# Nanobody design against a DUF2087 domain-containing protein

The nanobody covered a mostly helical surface of a DUF2087 domain-containing protein from Priestia, where hydrophobic side chains lay among acidic and basic ones. All structures and binding outcomes here were computed, and none was measured.

Target sequence: MYIDKYQISEEEIKKVLNIYFKEERLIQIPKKEKKRVIILLYISRKFQKNTYYTEKEVNEILKDVFEDFVMIRRYLIDYKFLNRNKEGTKYRVVNI

Starting nanobody: EVQLVESGGGLVQPGGSLTLSCAASGFKVSHYMVAWYRQAPGKKRELVAGIVTKRYKNYMDSVKGRFTISRDNAKNSVYLQMNSLRAEDTAVYYCARDSLLDRYSDELLHWGQGTLVTVSS

The predicted pose of the binder on its target:
């Protein structure tokens, strides 16, 4: 997992959330990967474990987070915070 | 220091209403998922309602249409409005914040002390 690659503390999370979020809205995507992993971890926690989501349901959650919610959804898949089937009809949070 | 303090519990007759409050400190309620759980005697804690985003909220099936979760960012507080209360709603109610660093288990949530709700004739 990308989380295991970095030593992430509660204090770093607080700092990154204070800088990059206004309430629950992401104001910009961080340039540095460690900070990007932190915001993606935070966003991924908005999805319930052991639950399948349609793409529409994923988008509805992400619309409150970022205007370009498709970019965020792609990041979540690419960084392996979410999985999807080949057809793109089912999404779920990665439990491990 | 993360703290969550529940209040508003009490004794109420069936069909009555209560509003539970959760005052948070040490974090912003706008940045973390905060949810209400409940535990009846002899049973495991169960998720009652959670705020995912401003517009997206989760409810357990038995409380849908009767309970409403809400958030006040200025007061850093989360509320549970409980209407049409029934005996089965009798439990200790807890608010909890997600622990972002523990992806493996809900058992490392930050919990409040709980507030007792008793629904009795």
């Amino acid at each position: 997992m990308y989380i295991d690659k970095y030593q992430i503390s509660e204090e770093e999370i607080k700092k990154v959330l204070n800088i990059y979020f206004k309430e629950e809205r992401l104001i910009q995507i961080p340039k540095k990967e460690k900070k990007r992993v932190i915001i993606l971890l935070y966003i991924s926690r908005k999805f319930q474990k052991n639950t399948y989501y349609t793409e529409k349901e994923v988008n509805e959650i992400l619309k409150d987070v970022f205007e370009d919610f498709v970019m965020i959804r792609r990041y979540l898949i690419d960084y392996k915070f979410l999985n999807r089937n080949k057809e793109g009809t089912k999404y779920r949070v990665v439990n491990i | 220091e993360v703290q969550l303090v529940e209040s508003g519990g009490g004794l109420v007759q069936p069909g009555g209403s209560l509003t539970l409050s959760c005052a948070a400190s040490g974090f912003k309620v706008s940045h973390y998922m905060v949810a209400w759980y409940r535990q009846a005697p002899g049973k495991k804690r169960e998720l009652v309602a959670g705020i995912v985003t401003k517009r997206y909220k989760n409810y357990m099936d038995s409380v849908k249409g009767r309970f409403t979760i809400s958030r006040d960012n200025a007061k850093n507080s989360v509320y549970l409005q409980m209407n049409s209360l029934r005996a089965e709603d009798t439990a200790v109610y807890y608010c909890a914040r997600d622990s972002l660093l523990d992806r493996y288990s809900d058992e490392l949530l930050h919990w409040g002390q709980g507030t007792l709700v008793t629904v009795s004739s």

Numbering is sequential along each chain and follows no antibody scheme. Initially, the binder's CDR1 loop lay against target Leu17, Glu23 and Tyr42, CDR2 against Lys46, Ile61 and Asp64, and CDR3 around Glu10, Ile13 and Arg45. Each candidate was built on and compared with the reference, the best design so far. Mutations were carried forward only when a candidate became the reference.

## 1. Asn58Ser and Leu101Phe

The effect of Asn58Ser and Leu101Phe on predicted binding was detrimental. In CDR3, Leu101 had rested against target Ile8, Ser9, Glu10 and Ile13, and phenylalanine kept all but Ile8. CDR2 position 58 only grazed target Gln48 with either side chain. The flat ring may have fitted less well than branched leucine, although neither mutation was tested alone.

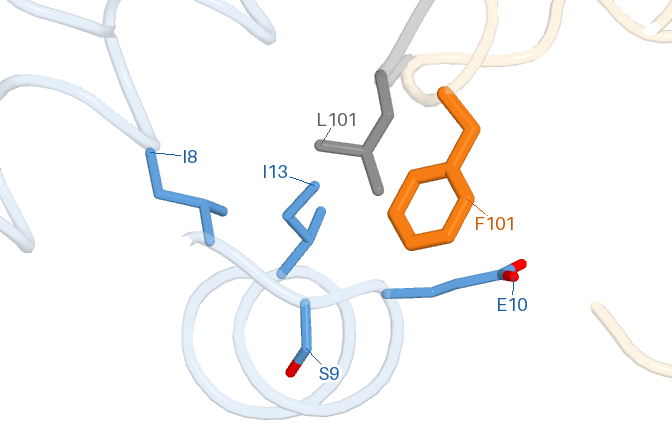
Leu101Phe is shown with the old side chain in gray, the new one in orange, and target Ile8, Ser9, Glu10 and Ile13 in blue. Here and below, any dashes link polar atoms that lie close in one sampled model; only those that persist from model to model count as bonds in the text.

## 2. Tyr32Met

The Tyr32Met variant was predicted to be about as good a binder as the reference. CDR1 Tyr32 had packed against target Leu17, whereas methionine only brushed Ile13 and Leu17. Binder His31 also lost its hydrogen bond to the target Glu23 backbone. These losses apparently cost little, and the reference stayed unchanged.

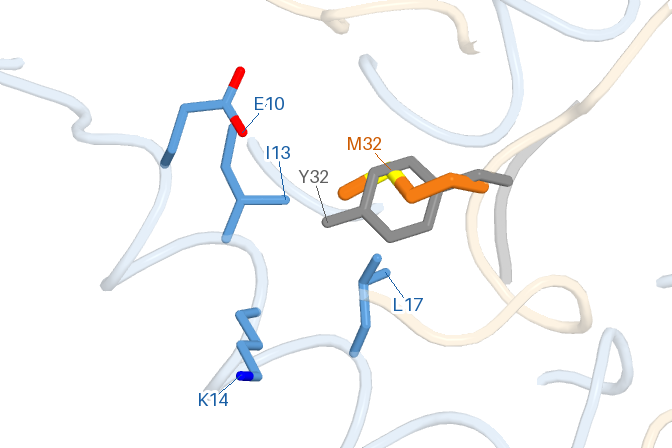
Tyr32Met is shown with target Glu10, Ile13, Lys14 and Leu17.

## 3. Met33Glu

In silico, the Met33Glu variant's affinity declined relative to the reference. CDR1 Met33 had lain against target Arg45 and Lys46. Glutamate might seem a natural partner for them, but the variant could not be placed reliably. Methionine may have suited the hydrocarbon stems of those side chains better than a charged group did.

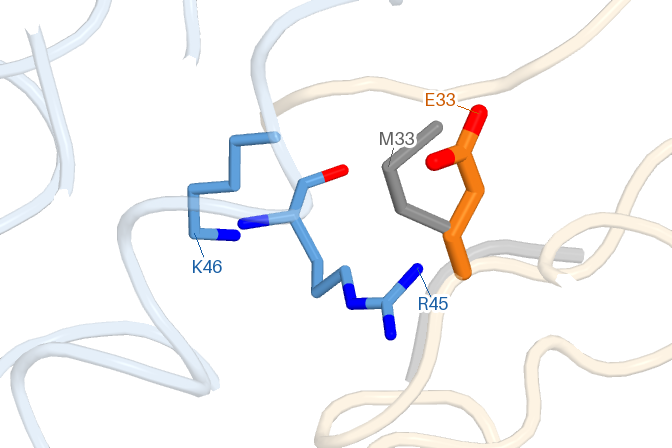
Met33Glu is shown with target Arg45 and Lys46.

## 4. Thr53Trp, Leu100Tyr and Leu101Ala

The modelled effect of Thr53Trp, Leu100Tyr and Leu101Ala on binding was strongly detrimental. CDR2 Thr53 had touched target Ile61 and hydrogen-bonded to Asp64, while both CDR3 leucines had covered target Ile13. No trustworthy complex emerged. Crowding by the new rings and packing lost with alanine were both plausible causes.

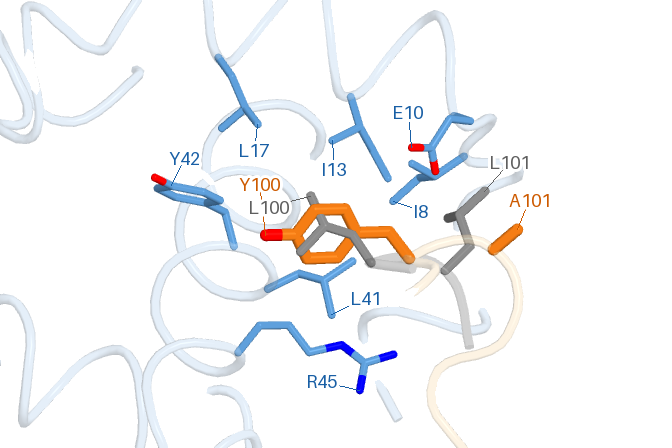
Leu100Tyr and Leu101Ala are shown with target residues including Ile8, Ile13, Tyr42 and Arg45.

## 5. Lys54His, Ser99Asp and Leu100Trp

The variant with Lys54His, Ser99Asp and Leu100Trp was predicted to be a worse binder than the reference. In CDR2, His54 kept a backbone hydrogen bond to target Glu24 and added contacts with Glu24 and Asp64. In CDR3, Trp100 added target Leu41 to leucine's partners.

However, Asp99 put a negative charge near target Glu10, which serine had merely skimmed. Binder Arg55 also lost its backbone hydrogen bond to target Asp64. Repulsion and this loss may have outweighed the extra packing.

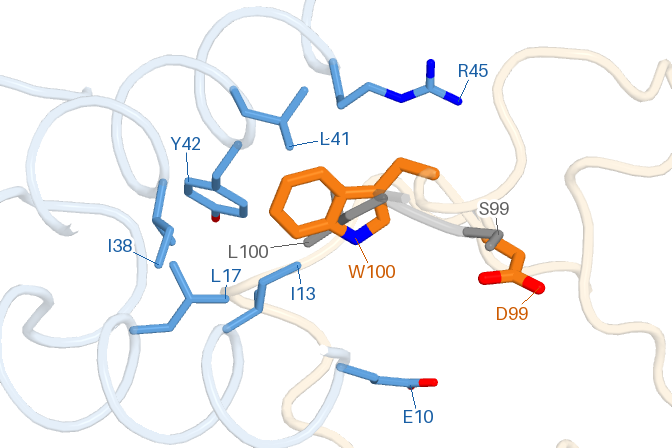
Leu100Trp and Ser99Asp are shown with target residues including Glu10, Ile13, Leu41 and Tyr42.

## 6. Val52Leu, Thr53Ser and Arg103Tyr

With Val52Leu, Thr53Ser and Arg103Tyr, computed affinity fell far below the reference. In CDR2, Val52 had engaged target Lys46, and Thr53 had engaged Ile61 and Asp64. CDR3 Arg103 had leaned on target Ile3. The variant's placement was too uncertain for contacts to explain the decline.

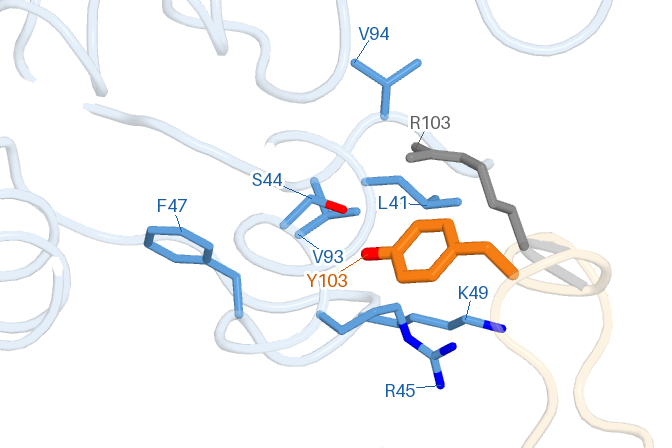
Arg103Tyr is shown with target residues including Leu41, Arg45, Phe47 and Lys49.

## 7. His31Phe and Arg55His

The effect of His31Phe and Arg55His on predicted binding was favorable, and this candidate became the reference. In CDR1, Phe31 gave up histidine's hydrogen bond to the target Glu23 backbone but extended its packing from Leu17 and Glu23 to Asn18. In CDR2, His55 kept arginine's contacts with target Asp64 and added a hydrogen bond to it.

A nonpolar ring beside Leu17 and another polar link to Asp64 could both have helped. The gain came despite loss of the salt bridge from binder Arg97 to target Glu10.

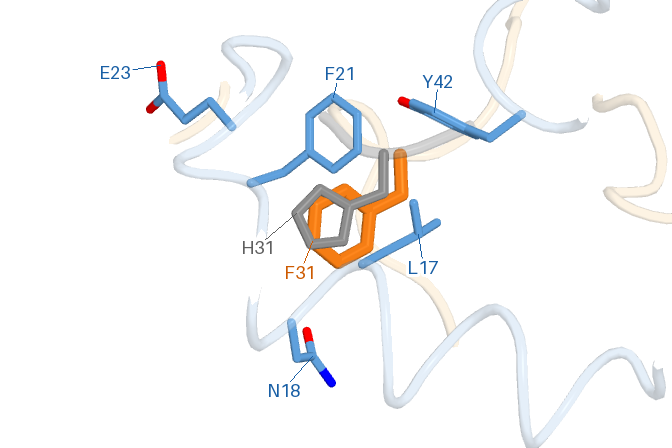
His31Phe is shown with target Leu17, Asn18, Phe21, Glu23 and Tyr42.

## 8. Thr53Asn

The Thr53Asn variant was predicted to be a far better binder than the reference, and replaced it. CDR2 Thr53 had packed against target Lys46, Ile61 and Asp64 and hydrogen-bonded to Asp64, yet asparagine made only glancing contact with Glu24 and Lys46.

The gains lay elsewhere. Binder Lys54 formed a salt bridge with target Asp64. Binder Ser30 and Phe31 left target Glu23, with Phe31 now packing against target Tyr42 and Ser30 taking over the backbone hydrogen bond to it. Asparagine probably helped indirectly, by letting both loops settle differently.

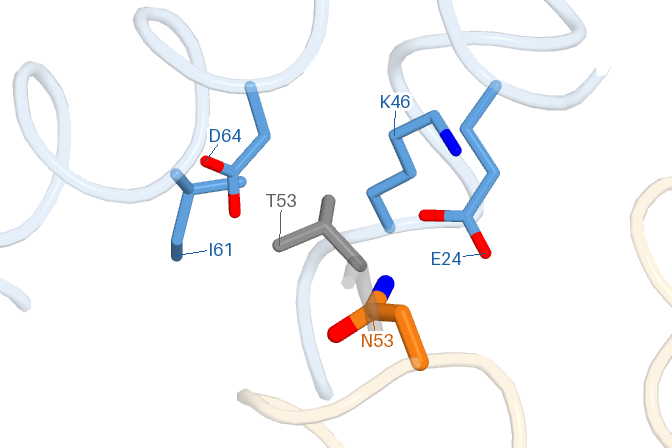
Thr53Asn is shown with target Glu24, Lys46, Ile61 and Asp64.

## 9. Asn53Ser, Tyr56Arg and Arg103Phe

In silico, affinity with Asn53Ser, Tyr56Arg and Arg103Phe declined relative to the reference. CDR2 Tyr56 had covered target Lys46, Phe47 and Gln48. Arginine lost Phe47 and hydrogen-bonded to the backbone of target Arg45, bringing like charges together, while binder Asp98 and Ser99 lost their bonds to Arg45. That disruption may have outweighed new packing by Ser53 on target Lys46 and by Phe103 on target Ile3 and Leu41.

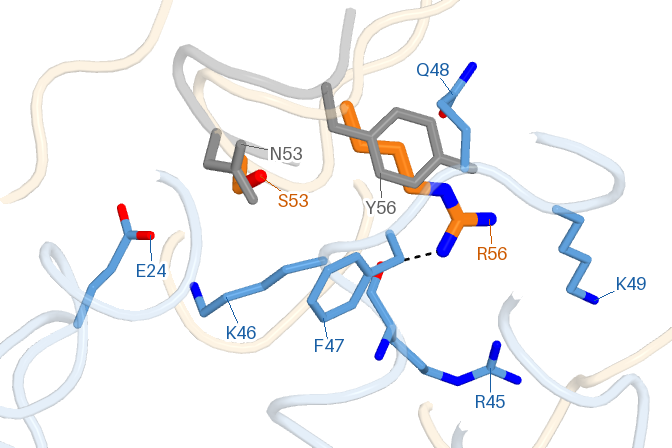
Tyr56Arg and Asn53Ser are shown with target residues including Arg45, Lys46, Phe47 and Gln48.

## 10. Tyr56Ser and Tyr104Trp

The computed effect of Tyr56Ser and Tyr104Trp on binding was strongly detrimental. Serine scarcely reached target Lys46, Phe47 and Gln48, where the CDR2 tyrosine had rested. In CDR3, Trp104 met target Lys49, whereas Tyr104 had lacked a stable partner. Losing the broad ring at position 56 seemed the likelier cause.

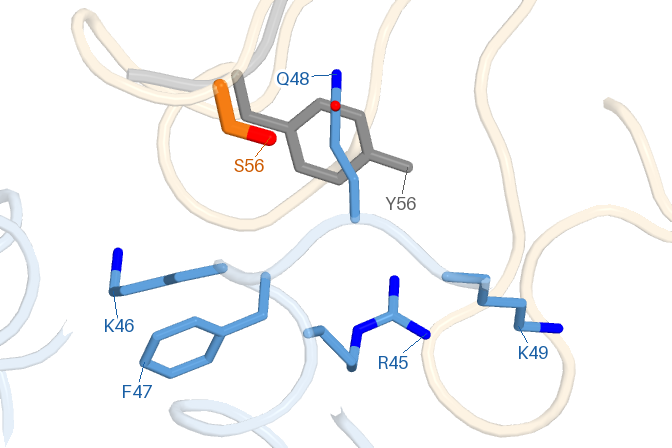
Tyr56Ser is shown with target Arg45, Lys46, Phe47, Gln48 and Lys49.

## 11. Phe31Asp and Asn53Arg

The variant with Phe31Asp and Asn53Arg was predicted to be a far worse binder than the reference. CDR1 Phe31 had nestled among target Leu17, Asn18, Phe21 and Tyr42, a largely nonpolar patch ill suited to aspartate. Arginine in CDR2 might also have repelled target Lys46. Without a dependable structure of the complex, both explanations remained tentative.

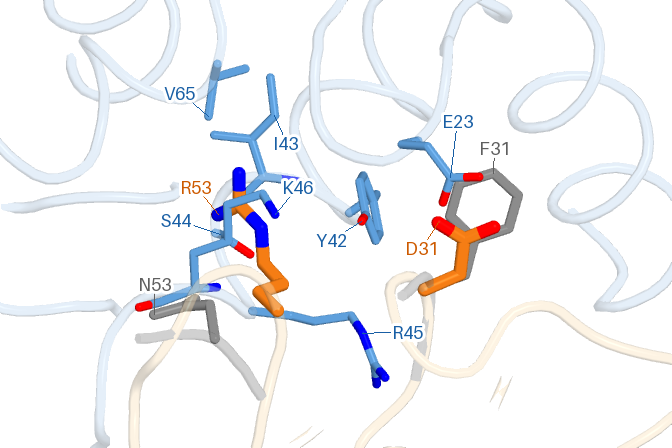
Phe31Asp and Asn53Arg are laid onto the earlier design's pose, with target residues including Glu23, Tyr42, Arg45 and Lys46.

## 12. His55Tyr, Arg103Phe and Tyr104Asp

With His55Tyr, Arg103Phe and Tyr104Asp, modelled affinity declined sharply relative to the reference. In CDR2, Tyr55 lay against target Glu60 and Ile61 but lacked histidine's hydrogen bond to Asp64, and neighboring Tyr56 lost its packing against target Lys46. In CDR3, Phe103 reached target Arg45 and Lys49, and Asp104 formed a salt bridge with Lys49. Engaging these previously free positions apparently could not offset the CDR2 losses.

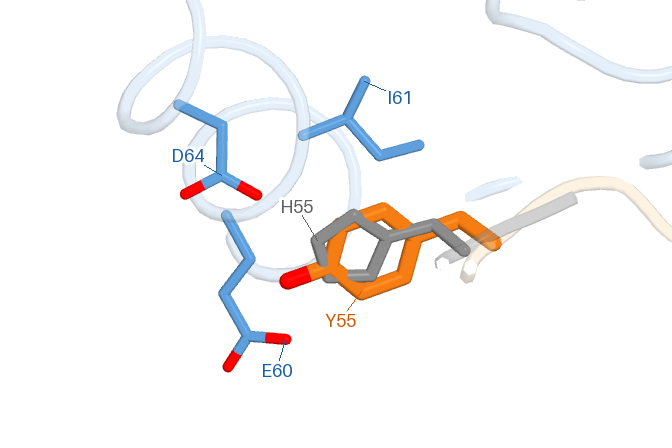
His55Tyr is shown with target Glu60, Ile61 and Asp64.

## 13. Tyr32Asn and Asp98Glu

The effect of Tyr32Asn and Asp98Glu on predicted binding was strongly detrimental. CDR1 Tyr32 had lightly touched target Glu10, Lys14 and Arg45, and CDR3 Asp98 had formed a salt bridge with Arg45. Neither replacement held a lasting contact. The backbone hydrogen bond to Arg45 also passed from binder Ser99 to Leu100, suggesting that CDR3 had shifted.

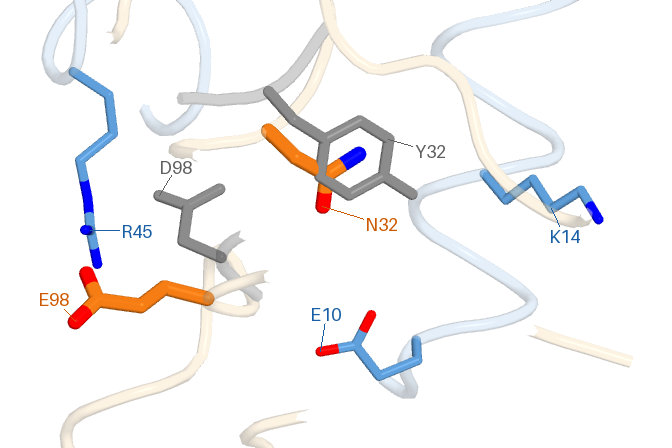
Tyr32Asn and Asp98Glu are shown with target Glu10, Lys14 and Arg45.

## 14. Asn53Asp, Leu100Lys and Arg103Leu

The variant with Asn53Asp, Leu100Lys and Arg103Leu was modelled as a far worse binder than the reference. Asp53 gained a salt bridge with target Lys46, and Leu103 found target Ile3, Ile8, Ile13 and Leu41. However, Lys100 left leucine's site on target Glu10, Ile13, Lys14 and Leu17 for Arg45, which lost its bonds to binder Asp98 and Ser99. CDR3 seemed to have rearranged at the expense of more valuable contacts.

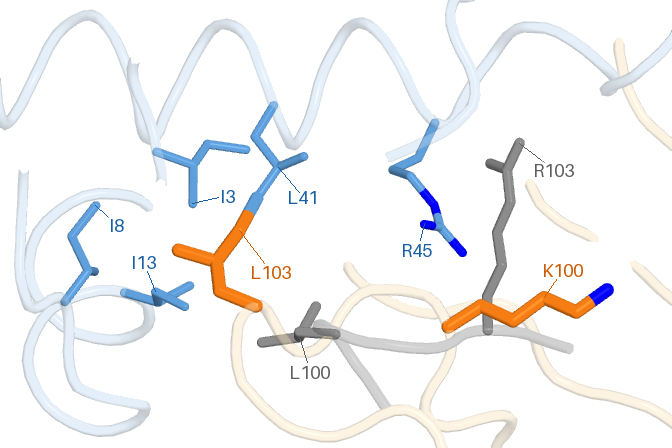
Leu100Lys and Arg103Leu are shown with the old binder laid onto the new pose, beside target Ile3, Ile8, Ile13, Leu41 and Arg45.

## 15. Phe31Trp, Lys57Ile and Tyr104Pro

In silico, affinity with Phe31Trp, Lys57Ile and Tyr104Pro improved over the reference, and this candidate took its place. Trp31 retained target Leu17, Asn18 and Tyr42 and exchanged Phe21 for Lys14. Nearby, binder Ser30 gained packing against target Glu24. Binder Tyr32 gained a hydrogen bond to target Glu10 as Leu100 lost one.

CDR2 position 57 still only grazed target Gln48, and CDR3 position 104 stayed unengaged. The larger CDR1 ring was thus the most visible explanation, but its contribution was not isolated.

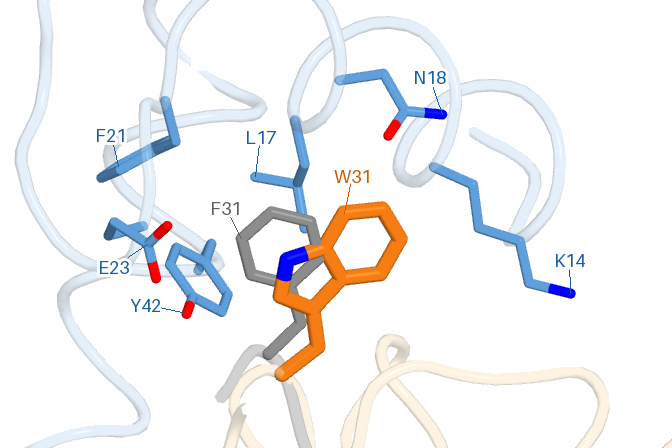
Phe31Trp is shown with target Lys14, Leu17, Asn18, Phe21, Glu23 and Tyr42.

## 16. Asp98Glu

The predicted effect of Asp98Glu on binding was strongly detrimental. The CDR3 salt bridge to target Arg45 dwindled to a faint contact. New hydrogen bonds from binder Ser30 to target Glu23 and from the binder Leu100 backbone to Arg45 did not compensate. Glutamate has the same charge with an extra methylene, so the bridge probably depended on side-chain length. This mutation could also have accounted for candidate 13.

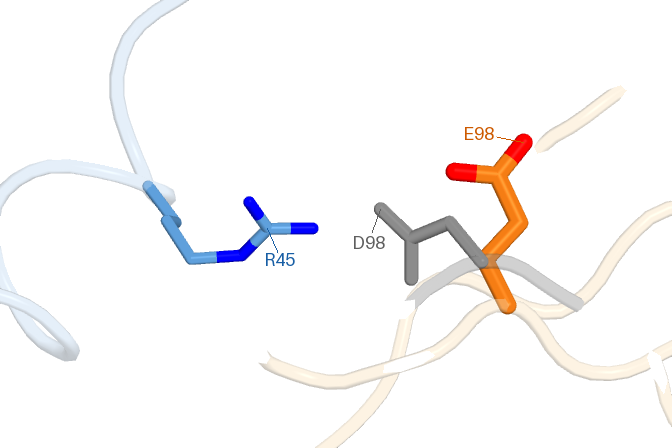
Asp98Glu is shown with target Arg45.

## 17. Val52Asn, Leu101Gly and Arg103Trp

The variant with Val52Asn, Leu101Gly and Arg103Trp was predicted to be a far worse binder than the reference. Val52 and Arg103 had made little or no contact, whereas CDR3 Leu101 had covered target Ser9, Glu10 and Ile13. Glycine may have removed that packing and loosened the loop, but no reliable placement was available to support this.

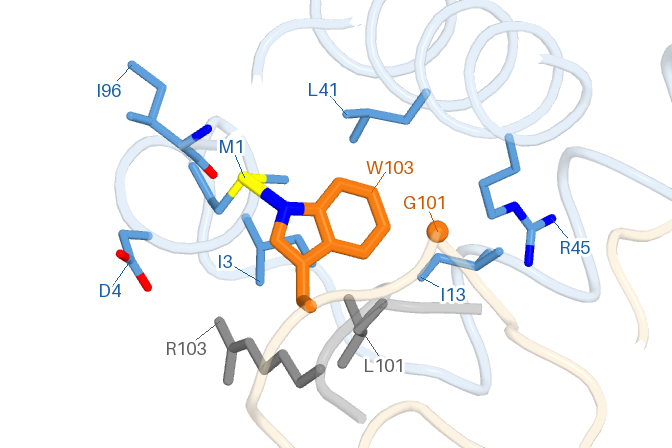
Arg103Trp and Leu101Gly are shown with target residues including Ile3, Ile13, Leu41 and Arg45.

## The resulting design and the target's preferences

Candidate 15 was the best design overall and was predicted to bind far better than the start, with a confidently modelled interface. It carried His31Trp, Thr53Asn, Arg55His, Lys57Ile and Tyr104Pro.

Final nanobody: EVQLVESGGGLVQPGGSLTLSCAASGFKVSWYMVAWYRQAPGKKRELVAGIVNKHYINYMDSVKGRFTISRDNAKNSVYLQMNSLRAEDTAVYYCARDSLLDRPSDELLHWGQGTLVTVSS

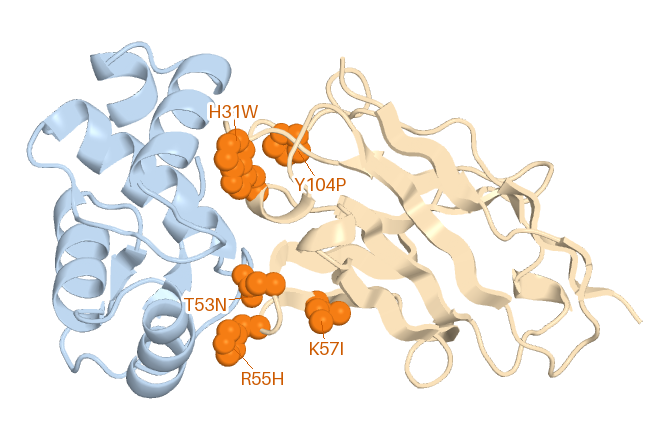
The whole final complex is shown with the target in pale blue, the binder in pale orange and the side chains that differ from the start as orange spheres.

In CDR1, the predictions favored a large aromatic residue at position 31, against target Leu17, Asn18 and Tyr42. In CDR2, they favored a lightly engaged asparagine at 53, the only gain traced to a single mutation. Alongside it, they favored Lys54 and His55 as charged and hydrogen-bonding partners for target Asp64, and a tyrosine ring at 56 across target Lys46, Phe47 and Gln48.

In CDR3, the predictions favored the short acidic Asp98 opposite target Arg45, supported by the Ser99 backbone, and leucines at 100 and 101 over target Glu10 and Ile13. Further salt bridges joined binder Arg71, Arg97 and Asp102 to target Glu24, Glu10 and Lys49, respectively, although those positions were never varied.

The predictions disfavored lengthening binder Asp98 or replacing Met33 with glutamate. Combined mutations also argued, less directly, against charges at binder positions 31 and 100, small residues at 56 and 101, and like charges beside target Glu10 or Arg45. New contacts from binder positions 103 and 104 never made up for disturbing the established interface.